# Designing a minibinder against a starvation-inducible DNA-binding protein

A tryptophan, with its broad aromatic ring, is the most distinctive residue of this site on the starvation-inducible DNA-binding protein from Actinomycetes. It lies on a mostly helical surface, faced here by a 64-residue minibinder. All structures and binding effects below are predicted by computation, and none has been measured.

Target sequence: MNAKTTSEVSGKDVAKVLQPVLVDLVGLAQNGKQLHWHVRGRYFLPVHERLDVVIDDAREFADTVAERLVALDVAADGRPATVATTTNLPEVAPGFTSDDKVVGAVVDQLDATIARARTAMEALETTDPVSQDIVIEALRALEKHRWMFAAQLG

Starting binder: MSLEERVREFLFSNISEKYAGEMFFLFQTVGAERLESVLGELPDEEERELYLRVFKELKREVLQ

Here is the predicted structure of the unmutated complex.
């Protein structure tokens, strides 16, 4: 017997804002790994290693978001074709990339991810505060990562 | 032992691996001169206070 009412939580309404967050997090992890493989320059090693932390967090938050959707009886869609066609993330240039350009690209990736996550956070306050809490947790980590990478741009 | 190696050793000996890695990344990428001001811009107040306290010790014991 399910004691929880669906009148306070609409899985369809939650998915409208969480599915975009999911695809951006999946894209962030993959674009981050692409940059991680190809970074060159004076700051190669610290940037290379810190990117893996960003990637790991993005993957963990993507899993949490997808599992939230499933818990609300809504299918999540993280397939590569879906990510490629629906992400808001800017393109990442192919090939070897200097560390200063990698840092700029990471900040751009994080900014786009954060922007859509903040839109979701605002919508979720009234739609589903539990999902909002998930997005807030992701935002705190993403904004800290952004601060760390953006420090070099100052 | 180089300054960078002494900074790494100090950080990883005195705080958790997570925070040590973050501070060391910032030291490597922004340098000792900018580190305090950068740490002061950290969004989370509790982490900012921890980092600035650790920086004070780092400055006293390693950067002097």
């Amino acid at each position: 017997m399910n004691a929880k009412t669906t009148s306070e939580v609409s899985g369809k309404d939650v998915a409208k804002v969480l599915q975009p967050v999911l695809v951006d997090l999946v894209g962030l992890a993959q674009n981050g790994k692409q940059l991680h493989w190809h970074v060159r320059g004076r700051y190669f090693l610290p940037v290379h290693e810190r990117l893996d932390v960003v990637i790991d967090d993005a993957r963990e938050f993507a899993d949490t978001v997808a599992e939230r959707l499933v818990a609300l009886d809504v299918a999540a869609d993280g397939r590569p074709a879906t990510v490629a066609t629906t992400t808001n993330l800017p393109e990442v240039a192919p090939g070897f990339t200097s560390d200063d350009k990698v840092v700029g690209a990471v900040v751009d990736q994080l900014d786009a991810t954060i922007a859509r996550a903040r839109t979701a956070m605002e919508a979720l306050e009234t739609t589903d505060p539990v999902s909002q809490d998930i997005v807030i947790e992701a935002l705190r980590a993403l904004e800290k990562h952004r601060w760390m990478f953006a420090a070099q741009l100052g | 032992m180089s300054l960078e190696e002494r900074v790494r050793e100090f950080l990883f000996s005195n705080i958790s691996e997570k925070y040590a890695g973050e501070m060391f990344f910032l030291f490597q990428t922004v340098g000792a001169e900018r580190l305090e001001s950068v740490l002061g811009e950290l969004p989370d107040e509790e982490e900012r206070e921890l980092y600035l306290r650790v920086f004070k010790e780092l400055k006293r014991e390693v950067l002097q």

The tryptophan is target W147. At the start, binder L26 (helix 2), V38 (helix 3), L42 and P43 (the following loop) and Y51 (helix 4) surround it. Binder F25 and T29 cover a neighboring patch around target P46, while binder E22 and E47 form salt bridges with target K144.

Every edit is on the binder, and each variant is compared with the baseline, the best design so far.

## The patch at target P46 and the surroundings of W147

Q: What does T29→M + V38→A + E41→K do to the interaction with the target?

A: It is predicted to tighten it, and this variant becomes the baseline. On helix 2, M29 keeps threonine's contacts with target Y43, P46 and Q152 and also reaches V47, plausibly because a long nonpolar chain suits this patch. On helix 3, A38 gives up valine's nonpolar contacts with target W147 and A151 but keeps the backbone hydrogen bond to W147. K41 grazes target W147, as glutamate did, and now G154 too, while binder V30 loses target Q152. No single edit can be credited.

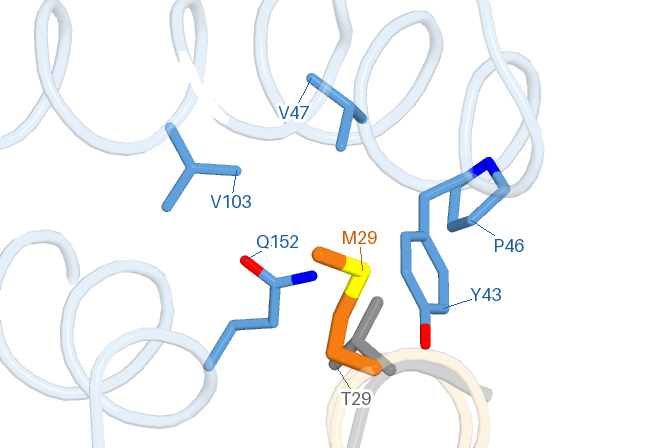
T29→M beside target Y43, P46, V47 and Q152, with the old side chain gray, the new one orange and target residues blue. Throughout, dashed lines are the polar contacts of just the one model drawn; a bond that most other predictions lack is treated as absent in the text.

Q: Does D44→N + Y51→I make the binder–target association less stable?

A: No, the modelled association becomes more stable, and both edits join the baseline. Loop position 44 has no lasting target contact before or after, and I51 rests against target W147 just as tyrosine did. The contacts do not explain the gain, though they show that an aliphatic side chain can serve at 51.

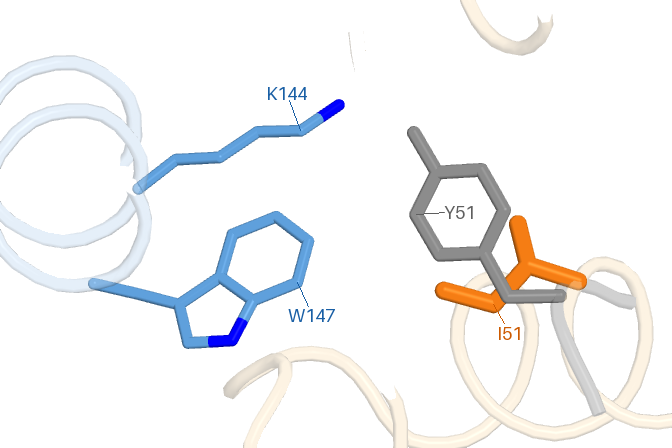
Y51→I near target K144 and W147.

## Binder helices 2 and 3

Q: Briefly, how does K18→G + E22→D affect binding?

A: It impairs predicted binding, so the baseline stays. G18 removes a positive charge near target K144, while D22 keeps the K144 salt bridge and M148 contact and adds a bridge to target R50. These changes look favorable, so the cost may lie elsewhere: glycine and aspartate both support a helix less well than the residues they replace.

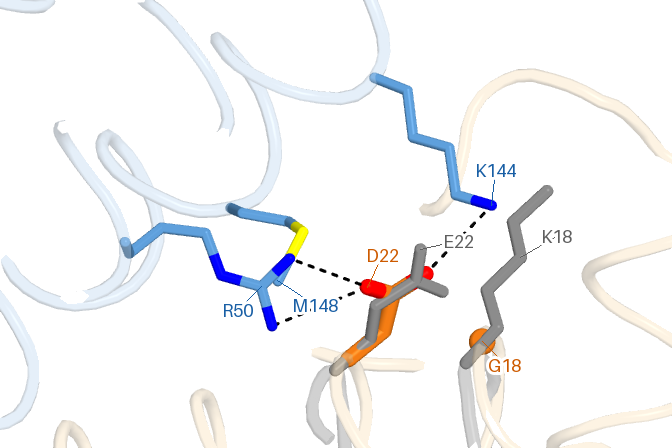
E22→D and K18→G with target R50, K144 and M148.

Q: Is F25→W + M29→R + K41→H worth making?

A: Probably not; binding is predicted to fall sharply. W25 keeps phenylalanine's contacts with target P46, R50 and M148, adding Q152 and a hydrogen bond to the P46 backbone. R29 hydrogen-bonds to target Q152 but loses P46 and V47, and H41 only brushes W147. Binder Q28 also loses target P46, and binder V30 and R34 both lose A151. A larger ring and a charged neighbor may fit this patch poorly, despite the new hydrogen bonds.

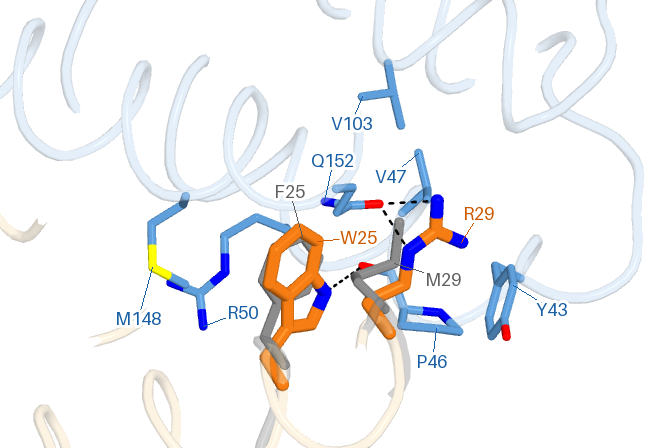
F25→W and M29→R among target Y43, P46, V47, R50, M148 and Q152.

Q: What happens to the interaction with L26→H + R34→Y?

A: It loosens greatly in the prediction, and the binder cannot be placed reliably. In the baseline, L26 lies against target W147 and M148, and R34 hydrogen-bonds to the backbone of target A151. A polar histidine may be ill-suited to those nonpolar neighbors, but the tyrosine could also contribute.

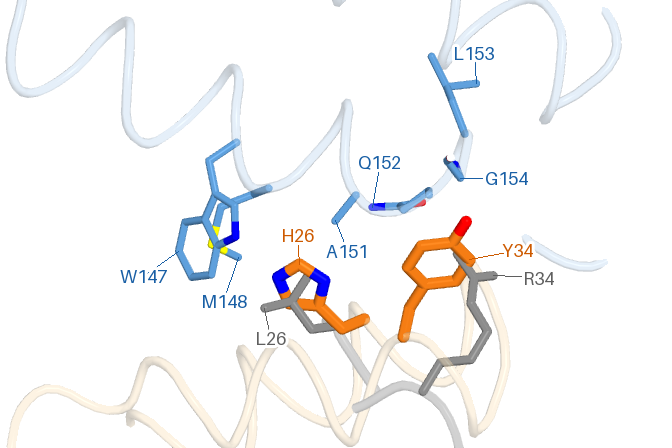
L26→H and R34→Y near target W147, M148, A151 and Q152.

Q: Does L26→V + R34→L destabilize the association?

A: Yes, it is predicted to become much less stable, again with no trustworthy pose. Valine is nonpolar but shorter than leucine and may not reach across target W147 and M148. A leucine side chain at 34 cannot hydrogen-bond to target A151. Since the same positions change together again, their effects remain entangled.

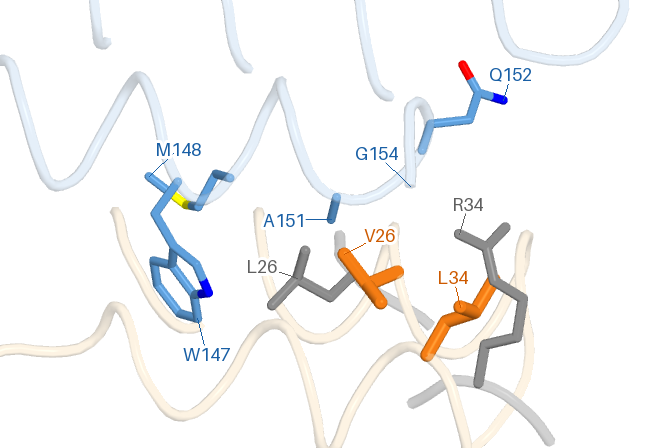
L26→V and R34→L, laid onto the baseline's pose, near target W147, M148 and A151.

## The binder loop beside target W147

Q: In short, what does P43→K + E47→L mean for binding?

A: It severely impairs computed binding. Binder P43 sits against target W147, whereas K43 finds no stable partner. On helix 4, L47 trades the salt bridge with target K144 for a glancing contact, and binder I51 loses W147 as well. The rigid proline may help hold the loop and helix 4 against the target, though the lost charge pair could matter too.

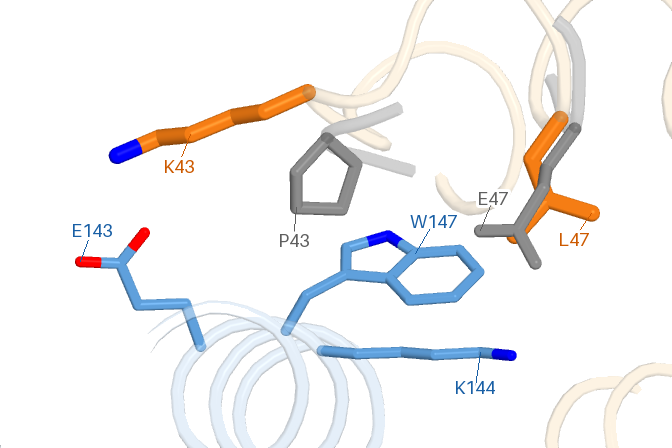
E47→L and P43→K near target E143, K144 and W147.

Q: Would L26→G + L42→H be worthwhile?

A: Probably not, as a large drop in binding is expected. G26 has no side chain and loses target W147 and M148. H42 keeps leucine's contact with W147 and adds target K144, and binder L39 now leans on W147. These additions apparently cannot compensate, which suggests a need for nonpolar bulk at 26, although histidine may carry its own cost.

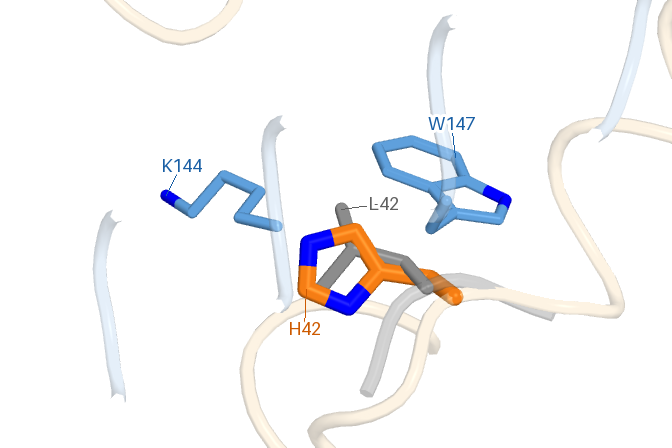
L42→H beside target K144 and W147.

## The face along target R50, K144 and M148

Q: How does F25→M + E47→S change the interaction?

A: It is predicted to loosen it greatly, leaving the binder's position uncertain. The edits remove both the aromatic ring lying against target P46, R50 and M148 and the acid that pairs with target K144 from helix 4. Either loss could be responsible.

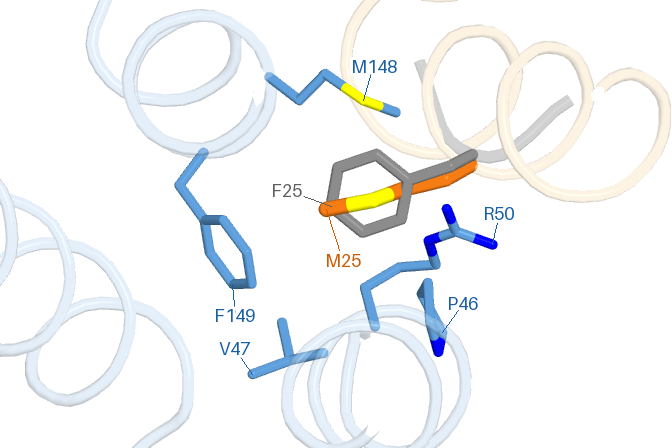
F25→M near target P46, V47, R50, M148 and F149.

Q: Is the association less stable with K18→R + F25→M?

A: Yes, much less stable in the model. R18 keeps a positive charge near target K144, and M25 touches the same target residues as phenylalanine, but binder G21 loses its backbone hydrogen bond to target R50. Both F25→M variants fare badly, suggesting that a flexible chain cannot replace the flat ring, though neither isolates that edit.

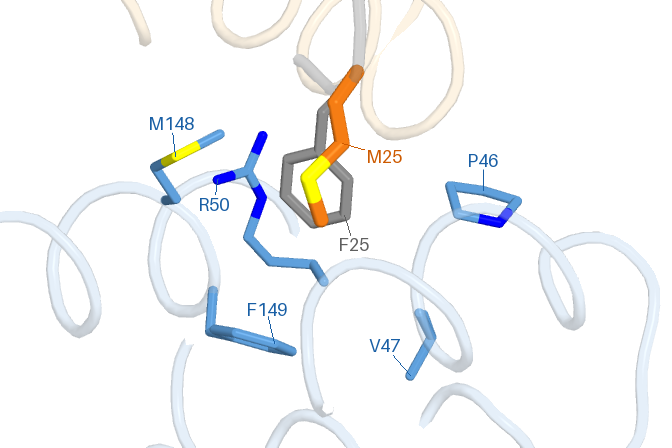
F25→M with target P46, V47, R50, M148 and F149.

Q: Briefly, what about E22→P + R34→K and binding?

A: There is essentially no predicted effect, and the baseline is kept. P22 loses the salt bridge to target K144, retains M148 and gains W147, which binder L39 also contacts. K34 loses the hydrogen bond to target A151. Both polar contacts therefore seem dispensable here, perhaps offset by the added nonpolar contact.

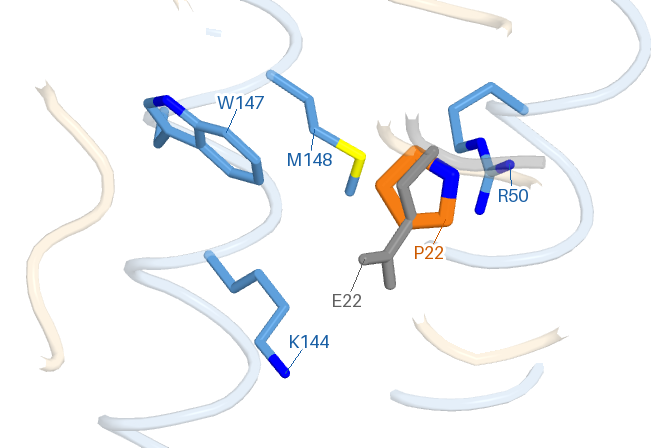
E22→P among target R50, K144, W147 and M148.

Q: Is it worth adopting G21→S + R34→K?

A: Not for binding; little change is expected, so neither edit is kept. S21 on helix 2 preserves glycine's backbone hydrogen bond to target R50 and adds one through its hydroxyl. K34 again loses target A151. A gain and a loss may cancel, or both may be small.

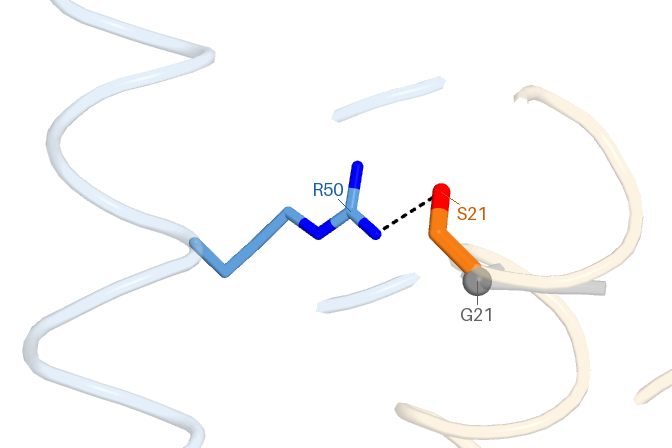
G21→S beside target R50.

## The span from target P46 to W147

Q: What does P43→Y + E47→D do to the interaction?

A: The modelled interaction becomes far looser. Y43 on the binder only skims target K144 and W147, and D47 loses the K144 salt bridge despite keeping its charge. Binder L42 gains target M148, but binder L26, A38 and I51 all lose their contacts with W147. Replacing the proline, shortening the acid, or both seem to disturb the whole arrangement around the tryptophan.

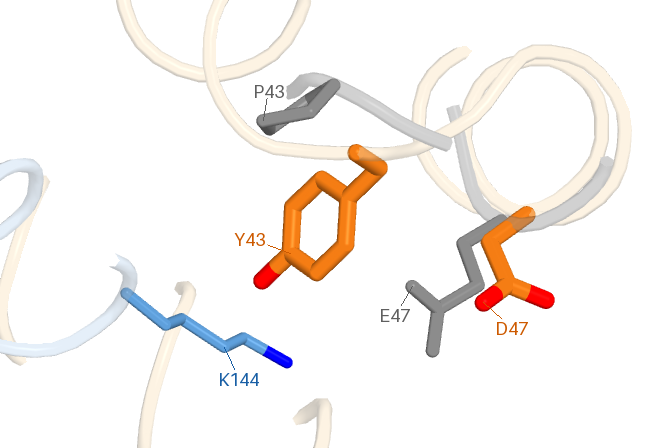
P43→Y and E47→D near target K144, with the old binder laid onto the new pose.

Q: Does E22→N + F25→Y + L39→V make the association less stable?

A: Yes, far less stable by prediction, with no dependable pose. N22 removes the charge paired with target K144, Y25 adds a hydroxyl to the ring by target P46 and M148, and V39 shortens a helix 3 residue that only grazed W147. The salt bridge was lost without net harm in the E22→P variant, so the hydroxyl is a reasonable suspect, though unproven.

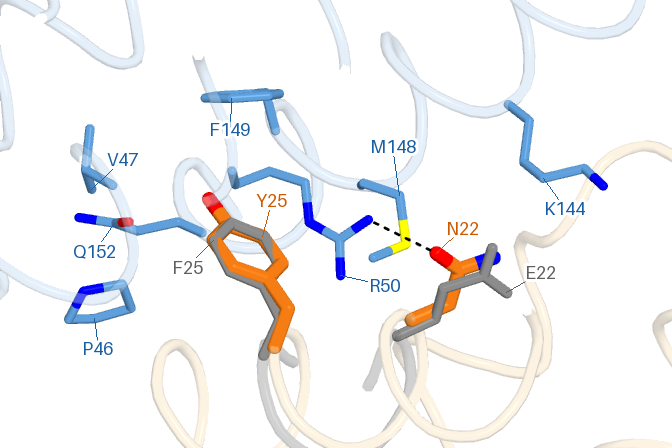
F25→Y and E22→N near target P46, R50, K144 and M148.

Q: In brief, how does binding fare with M29→Y + R34→Q + A38→L?

A: Predicted binding is badly impaired, and no reliable placement emerges. Y29 puts a rigid ring where methionine fits among target Y43, P46, V47 and Q152. Q34 replaces the arginine bonded to target A151, and L38 adds bulk where the binder's backbone bonds to W147. Crowding at 29 or 38 is plausible but cannot be confirmed.

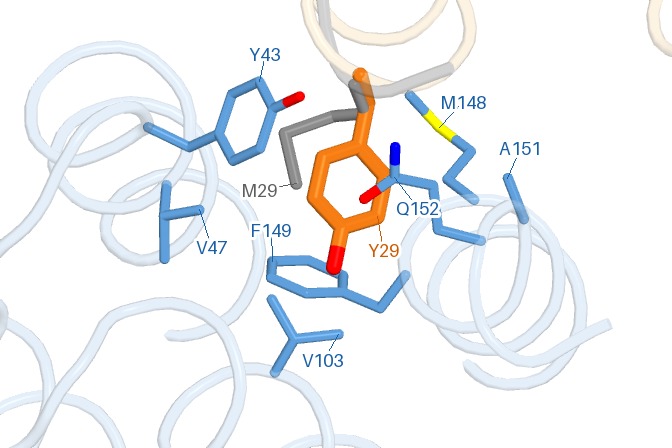
M29→Y near target Y43, V47, M148 and Q152.

Q: Is F25→L + L42→V + P43→L a worthwhile change?

A: Probably not; a steep fall in binding is predicted, and the pose is unresolved. All the new residues are nonpolar, but the ring against target P46, R50 and M148 is gone, and both loop contacts with W147 are altered. Shape seems to matter as well as hydrophobicity.

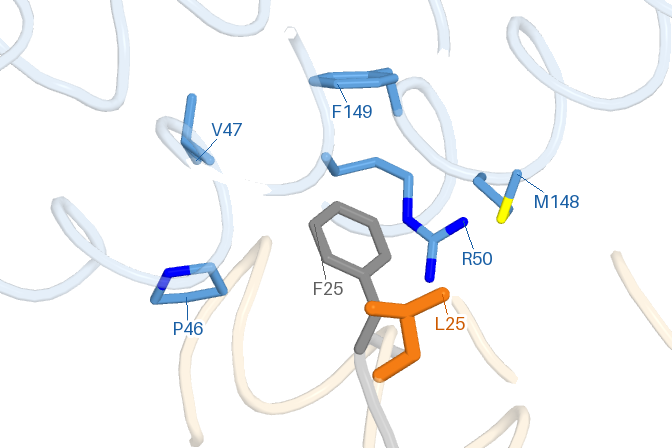
F25→L, laid onto the baseline's pose, near target P46, R50 and M148.

Q: What is the effect of L26→F + A38→M on the interaction?

A: It loosens greatly in the model. F26 keeps target W147 and M148 and reaches A151. M38 also touches A151 but loses the backbone hydrogen bond to W147, while binder R34 loses its bond to A151 and binder I51 loses W147. The extra bulk may wedge the surfaces apart.

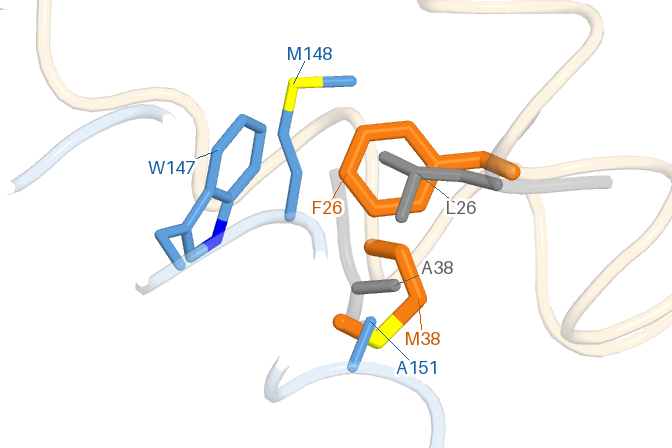
L26→F and A38→M with target W147, M148 and A151.

## The flanks at target R50 and W147

Q: Does G21→S + L42→A leave the association less stable?

A: No, it is predicted to become more stable, and this variant is the new baseline. S21 again adds a hydrogen bond to target R50, and A42 still contacts W147 despite being smaller than leucine. The earlier G21→S variant was neutral but also carried R34→K, so the gain could come from serine, alanine or both.

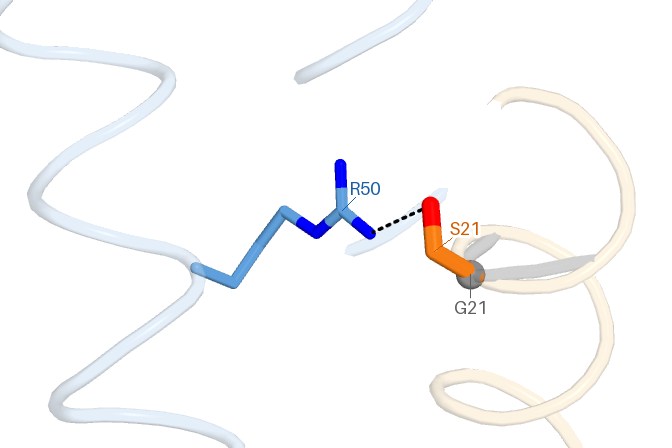
G21→S next to target R50.

Q: Briefly, what does A42→L + I51→S do for binding?

A: It impairs predicted binding, and the baseline stands. The restored L42 contacts target W147, as alanine does, whereas small, polar S51 loses isoleucine's contact with the ring. Uncovering W147 is a plausible cause, but the return to leucine may also count.

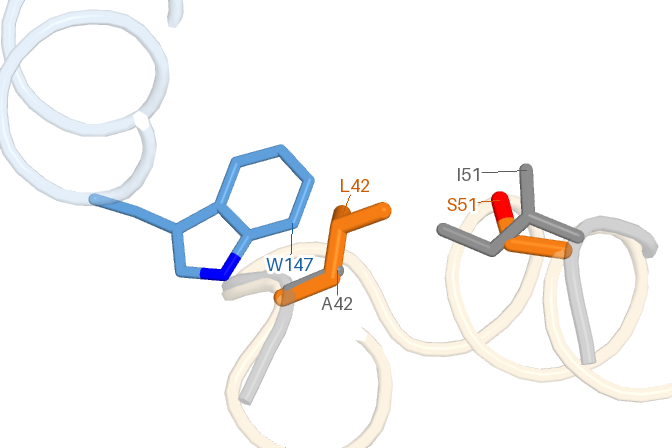
A42→L and I51→S beside target W147.

## The whole interface

The best design carries G21→S + T29→M + V38→A + E41→K + L42→A + D44→N + Y51→I. Its predicted binding is far better than that of the starting binder, and its interface is modelled with confidence. In that model, binder F25 also contacts target F149, and binder K41 hydrogen-bonds to the backbone of target G154.

Final binder: MSLEERVREFLFSNISEKYASEMFFLFQMVGAERLESALGKAPNEEERELILRVFKELKREVLQ

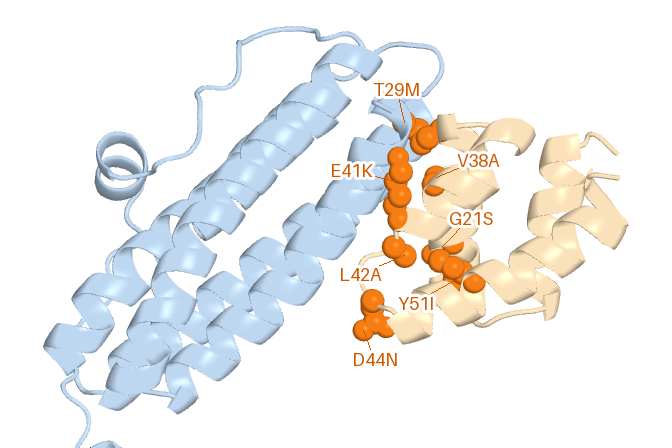
The final complex, with the target pale blue, the binder pale orange and side chains that differ from the start as orange spheres.

The predictions favor a close nonpolar fit around target W147: leucine at binder position 26, proline at 43, isoleucine at 51, and small alanines at 38 and 42, with the backbone at 38 bonded to the tryptophan. Across target P46 and M148 they favor phenylalanine at 25, with flexible methionine at 29 reaching target Y43, V47 and Q152.

At the edges, the favored design uses serine at 21 for target R50 and glutamate at 47 for target K144. The salt bridge from binder E22 and the hydrogen bond from binder R34 appear more negotiable.

The predictions argue against replacing binder F25, L26, P43 or E47, against long side chains at 38, and against arginine or tyrosine at 29. Because edits always came in combination, these preferences are inferences, but they suggest that added contacts seldom make up for a disturbed nonpolar core.